Mutations in a nanobody directed at a JAB domain-containing protein

The nanobody covers a largely hydrophobic surface of β-strands and adjoining loops on its target, a JAB domain-containing protein from Betaproteobacteria. All structures and binding effects described here are computed and await experimental confirmation.

Target sequence, possibly a single domain: MVADDLRLHLGPRKIGVSVELLLNRQKQLISVRDLSRGAVAENKLYIREIVKLALDEYADSLIIAHNHPGGSPEPSHADIAFTGRLAQAISLGDVSLPDHFIVTYRSVVAFSQLGLLP

Starting nanobody: QVQLVESGGGLVQAGGSLRLSCAASGNVGQIVYAGWYRQTPGSQRELVATIAMGPRSGAGNTNYVDSVKGRFTISGDNAKNTVYLQMSSLKPEDTAVYYCNLPIIDLDPIKLDVYWGQGTQVTVSS

Predicted complex (target, then binder):
């Protein structure tokens, strides 16, 4: 069974946990969804489901948070590429990506603070 | 800053029940996700249960490790900034220190921080 919380996977060698947070134009949280429940590992399926949820909820912006199974706080090349593709995809629906968080047992790293937001 | 207080642990006979609570206090933003872990001496912390919290989280927003499915129930109350773990049909192998884990988001400015409690002991006797 795959553990699904932002800090739940510290030390596991399995698929990480991803959570989508949707905000309205007033920056109020309108939805929180656990993206890990489908056990789908491919980025294409994540982006499709992320976009669908954001549009269905009429979100103005979305935030992604996920853990690194190995515990490293550094974004991988795959994380950076995924974030760029996601931002591009949701921009077609006028949805912005104000941040992407990577969570480890002891830390949280923000793409915005690393200058990595597309 | 946020402080987490776990409570509800103790000694119980096999087959018994306990309810754990994890209350967040201080400058609490939005609780978006929560988890309960447990740890025995010499082992890494093990996931027990998770819950997605917040508006429109929907049905099926919880996950459990196989060994506790049907016996444990995680729930949350965002109005009280509290997460619960109802444990039923307890077995000796459930003996551990139980920890809560809360990622909390602030939205102005947007910032995510993660908090752990100090743990509460659960001991299940045969």

Residues are numbered sequentially along each chain, not by an antibody scheme, and all mutations are in the binder. At the start, binder CDR1 and CDR2 lie over target V19, L21 and the stretch from L29 to D34. Aliphatic CDR3 side chains cover target L23, I63, F101 and V108, and the framework meets target Y105. Each candidate is made from, and compared with, the best design so far, called the incumbent.

The Q30V/G54V/L107W variant is predicted to bind far worse. In the incumbent, binder Q30 and L107 rest on target L29, and binder G54 grazes target V32. The candidate cannot be placed reliably. Added bulk at 54 or 107 may obstruct the fit, but no single mutation can be blamed.

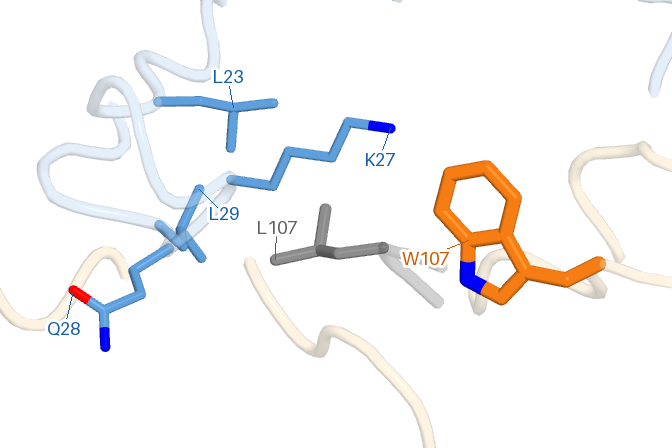
L107W laid onto the earlier pose near target L23 and L29, with the old side chain gray, the new one orange and target residues blue. Only one of the repeated predictions is pictured each time, with dashes for its possible hydrogen bonds; some don't hold up in repeat predictions, and the text doesn't count them.

The computed affinity of P55F comes out far behind the incumbent's. The proline, in CDR2, sits against target L29 and I30 and shares a backbone hydrogen bond with target V32. Phenylalanine yields no dependable binding geometry, suggesting that this strand cannot accommodate a large aromatic ring beside it.

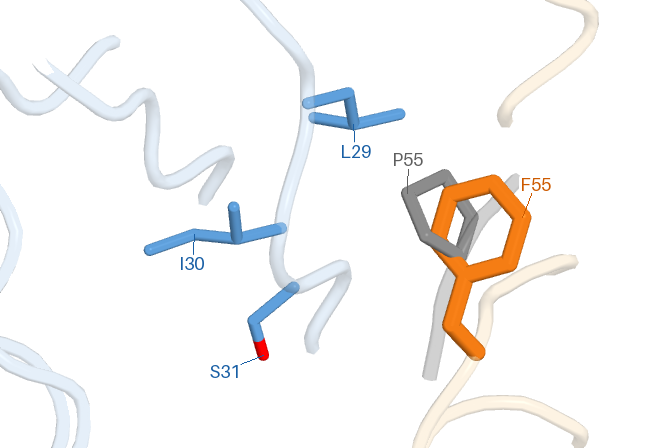
P55F beside target L29, I30 and S31.

With V32D/G35D/P55Y, modelled binding drops steeply, and no convincing complex emerges. Binder V32 had covered target L21 and V32, while binder G35 had no regular partner. Burying a carboxylate against hydrocarbon is generally costly, and position 55 again receives a ring, so several causes are plausible.

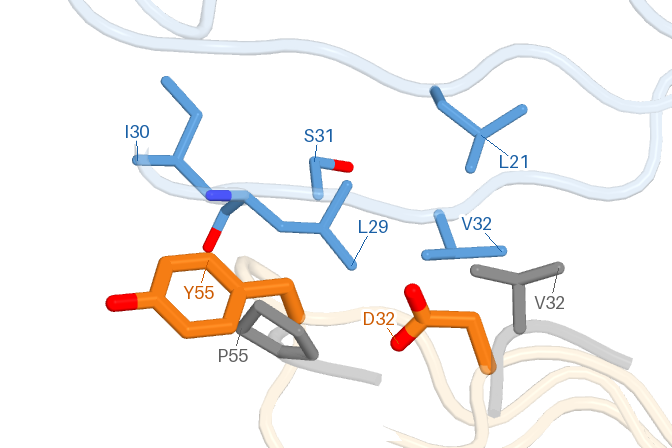
P55Y and V32D laid onto the earlier pose, with target L21, L29, I30 and V32.

The A52L variant is expected to bind about equally well. The CDR2 alanine only brushes target V32 and D34, whereas leucine engages both, along with target V19 and R33. However, the pose shifts, parting binder V32 from target V32 and breaking the hydrogen bond from binder N63 to target D34. Gains and losses may cancel, and alanine stays.

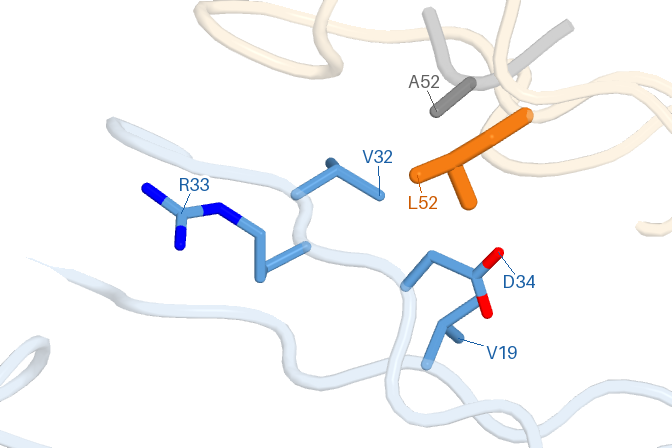
A52L with target V19, V32, R33 and D34.

The predicted affinity of R56I falls far behind. The CDR2 arginine forms a salt bridge with target E57 and a backbone hydrogen bond to target R33, while the isoleucine variant has no well-defined pose. A branched hydrocarbon probably suits this polar spot less than a long, flexible, charged chain.

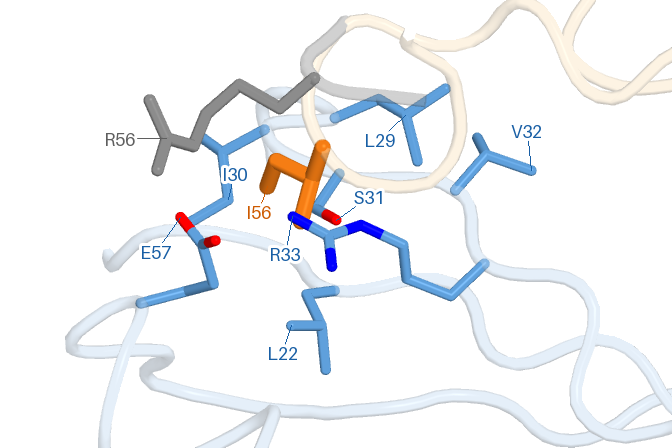
R56I laid onto the earlier pose near target S31, R33 and E57.

With L112F, binding drops in the model. The CDR3 leucine nestles against target F101 and V108. Phenylalanine also reaches target A65 and V103, but the nanobody shifts, so the extra contact seems to come at the expense of overall fit. The starting design remains the incumbent.

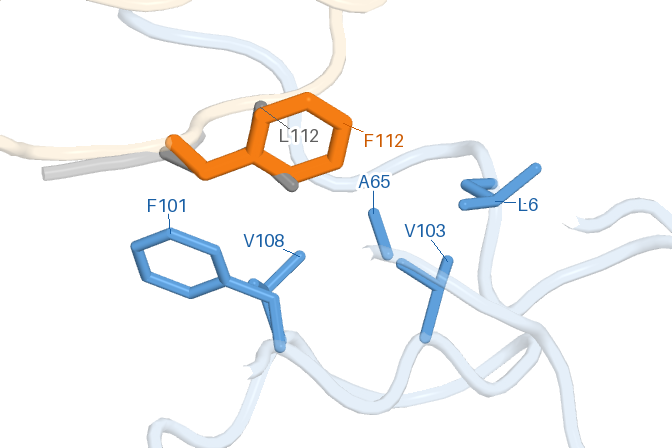
L112F among target A65, F101, V103 and V108.

The R56K/P109T/V114Q variant is predicted to bind better. Binder K56 keeps the salt bridge to target E57, trading the bond to target R33 for contact with S31. Binder position 109 has no lasting partner before or after. In CDR3, Q114 still touches target V108 and adds hydrogen bonds to the backbone of target T104 and S107, which a valine side chain cannot make. The contributions are inseparable, and all three mutations enter the new incumbent.

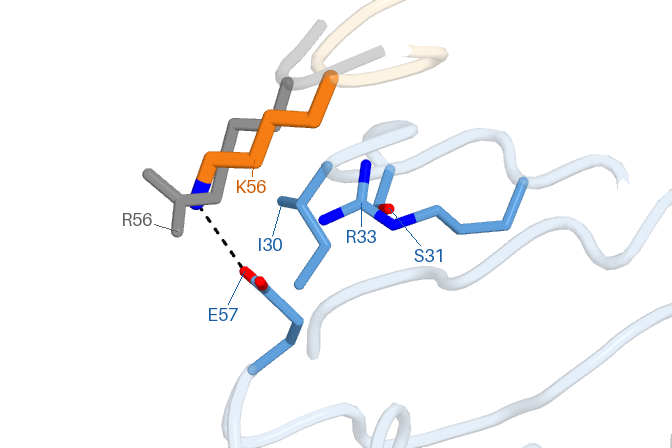
R56K with target I30, S31, R33 and E57.

The modelled affinity of K56R/D106N/Q114L comes out far behind. The restored arginine holds no stable contact, so the bridge to target E57 disappears, and binder position 106 remains unengaged. Binder L114 lies along target R106, S107 and V108 without the glutamine's hydrogen bonds. Framework L47 and N63 also lose target I15 and R37, respectively. With losses so dispersed, the cause is unresolved.

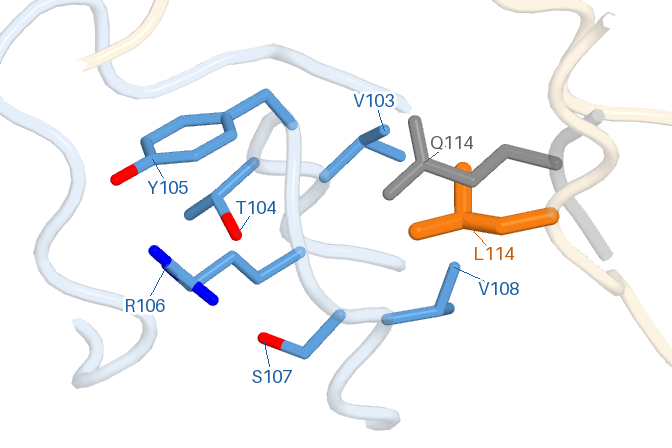
Q114L beside target residues V103 to V108.

With P55L, predicted binding holds steady. Leucine preserves contact with target L29 and I30, though not the backbone bond to target V32. Binder V32 moves from target L21 to V19, binder Y33 gains target N67, and binder N63 leaves target R37. The salt bridge from binder K56 also lapses, suggesting that it is dispensable here. An aliphatic replacement is thus tolerated, but proline is retained.

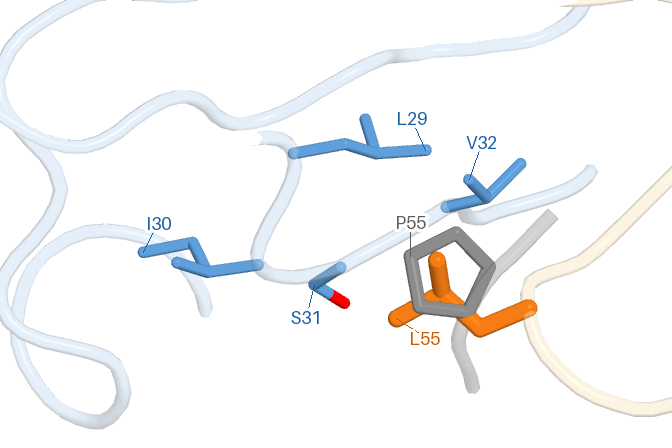
P55L with target L29, I30, S31 and V32.

The P103L variant is computed to bind better. The CDR3 proline has no persistent partner, whereas leucine reaches target V103, plausibly burying more of that hydrophobic strand. Hydrogen bonds appear from binder N63 to target R37 and from binder Q114 to the backbone of target Y105. These gains apparently outweigh lost packing by binder R45 and T50 and the lost backbone bond of binder P55. P103L is carried forward.

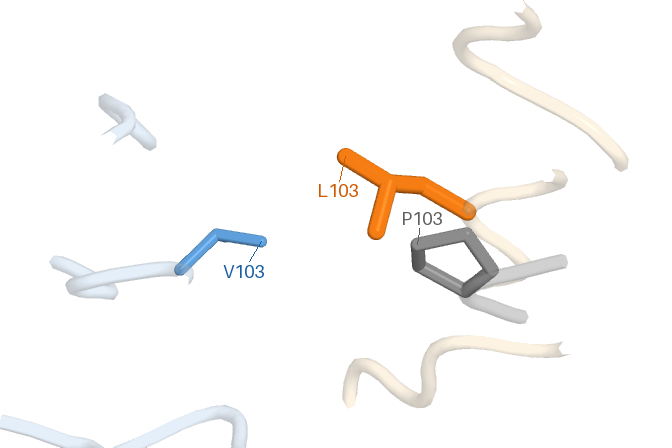
Binder P103L next to target V103.

The expected affinity of M53L comes out even with the incumbent's. Both residues at this CDR2 position merely skim target V32, so the exchange probably has little interface to alter. Methionine stays.

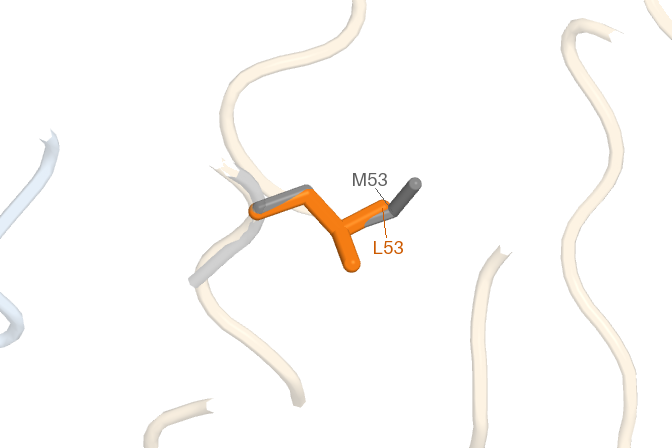
M53L, with no target residue close enough to be drawn.

With Q114L alone, modelled binding is essentially unchanged. Hydrogen bonds to the backbone of target T104 and Y105 give way to contact with target R106, and binder N63 loses its bond to target R37. Glutamine is kept, but its bonds appear replaceable in this background. This cautions against blaming Q114L alone for the K56R/D106N/Q114L result.

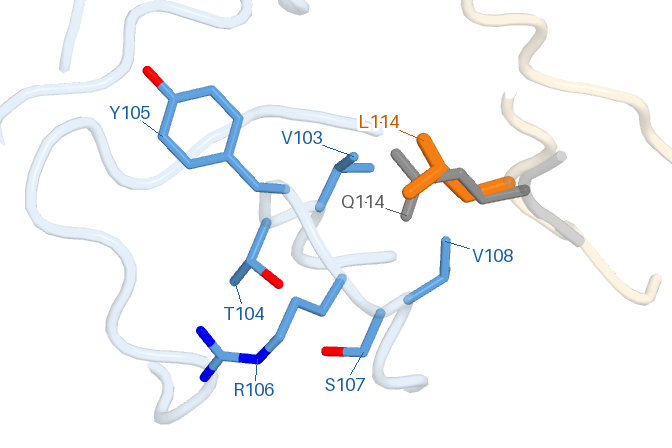
Q114L near target T104, Y105, R106 and S107.

The Y33H/D108G/I110L variant is predicted to bind about as well as the incumbent. In CDR1, histidine keeps the tyrosine's contacts with target V17 and V19 and adds a hydrogen bond to the backbone of target G16. In CDR3, glycine gives up a marginal contact with target K27, while L110 extends from target I63 to L23 and P98. Binder R45 engages target Y105, but binder N63 loses its bond to target R37. The broader contact brings no clear benefit, and the candidate is set aside.

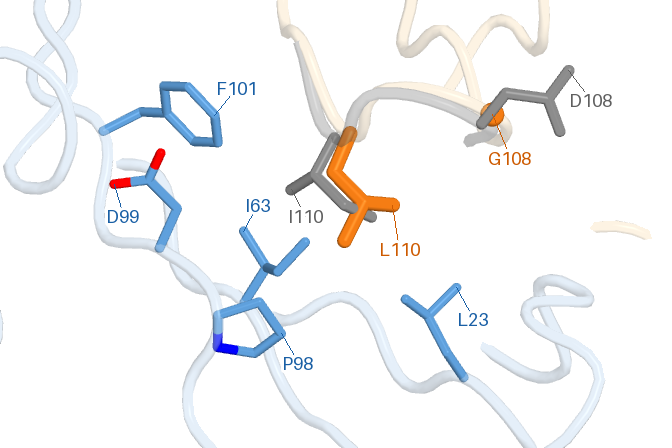
I110L and D108G with target L23, I63, P98 and F101.

The computed affinity of G54W/I105W/L112I trails far behind, with no trustworthy pose. Previously, binder G54 lay just within reach of target V32, binder I105 grazed target L21 and I63, and binder L112 covered target F101 and V108. Light contact need not mean room for tryptophan, although altered branching at 112 could also contribute.

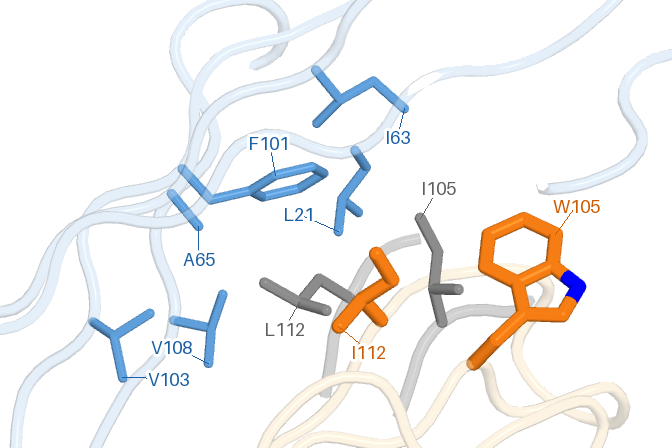
L112I and I105W laid onto the earlier pose near target L21, I63, F101 and V108.

With Y33F/L107N/I110T, predicted binding falls sharply. Phenylalanine preserves the contacts with target V17 and V19. Binder L107 and I110 had covered target L23 and I63, but their replacements only brush target K27 and L23, respectively. The pose moves, and binder N63 loses its bond to target R37. Setting polar side chains against a hydrophobic patch is the likeliest cause, though neither change is tested alone.

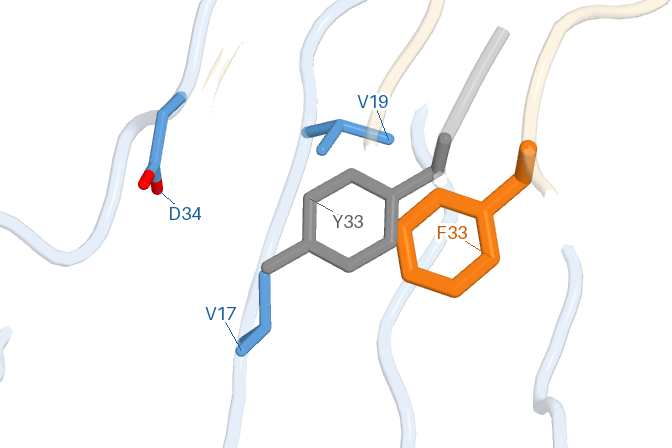
Y33F with target V17, V19 and D34.

The L103F variant is expected to bind about equally well. The ring keeps contact with target V103 and extends to V108. Binder R45 gains a hydrogen bond to target Y105 and binder I110 reaches target P98, while the bond from binder N63 to target R37 is lost. Leucine seems to supply enough hydrophobic surface already and is retained.

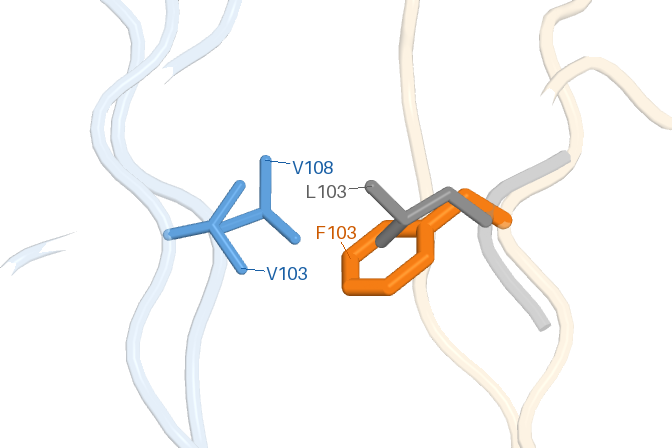
Binder L103F against target V103 and V108.

The modelled affinity of I105F/D113V/Q114E comes out behind. Binder F105 settles more fully onto target L21 and I63 than isoleucine does, and binder position 113 remains at the fringe of target V108. Binder E114 loses the hydrogen bonds to target T104 and Y105, keeping only glancing contacts. Glutamate may fare poorly because it offers neither glutamine's hydrogen-bond donor nor leucine's nonpolar surface, but its effect is not isolated.

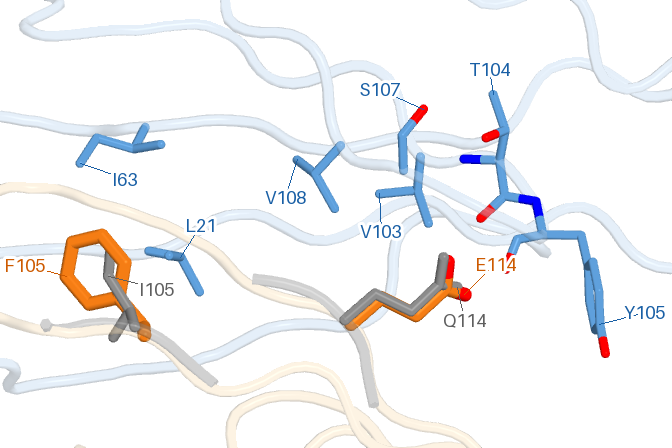
Q114E and I105F with target L21, I63, T104 and Y105.

The best design overall is R56K/P103L/P109T/V114Q, which has a confidently modelled interface and is predicted to bind far better than the starting nanobody.

Final sequence: QVQLVESGGGLVQAGGSLRLSCAASGNVGQIVYAGWYRQTPGSQRELVATIAMGPKSGAGNTNYVDSVKGRFTISGDNAKNTVYLQMSSLKPEDTAVYYCNLLIIDLDTIKLDQYWGQGTQVTVSS

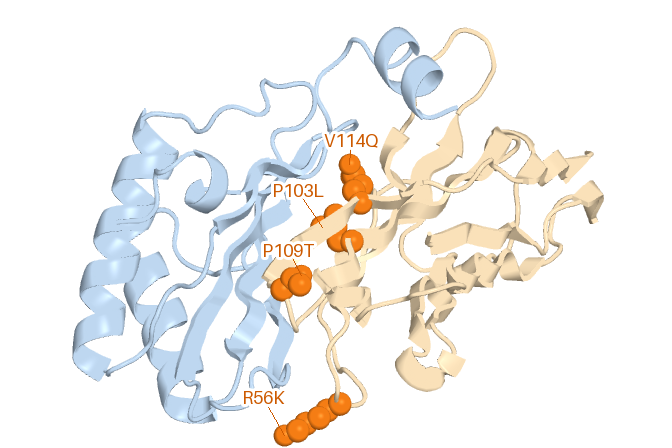
The final complex, with the target pale blue, the binder pale orange and side chains that differ from the start as orange spheres.

The predictions favor a hydrophobic CDR3 spread across the target's strands: binder L103 on target V103, binder L107 on target L23, binder I110 on target I63, and binder L112 on target F101 and V108. Position 103 provides the only gain traced to a single mutation, and leucine or phenylalanine serves there, whereas 112 prefers leucine to phenylalanine. In CDR1, V32 and a ring at 33 cover further nonpolar surface. Around this core, binder N63 hydrogen-bonds to target D34 and R37, and binder Q114 and W116 to the backbone around target Y105, although leucine is tolerated at 114. In CDR2, the models favor proline or leucine at 55 and a long basic residue at 56. They disfavor phenylalanine at 55 and isoleucine at 56. On the weaker evidence of combined mutations, they also disfavor bulk at binder position 54, polar residues at 107 and 110, and acidic residues at 32, 35 and 114.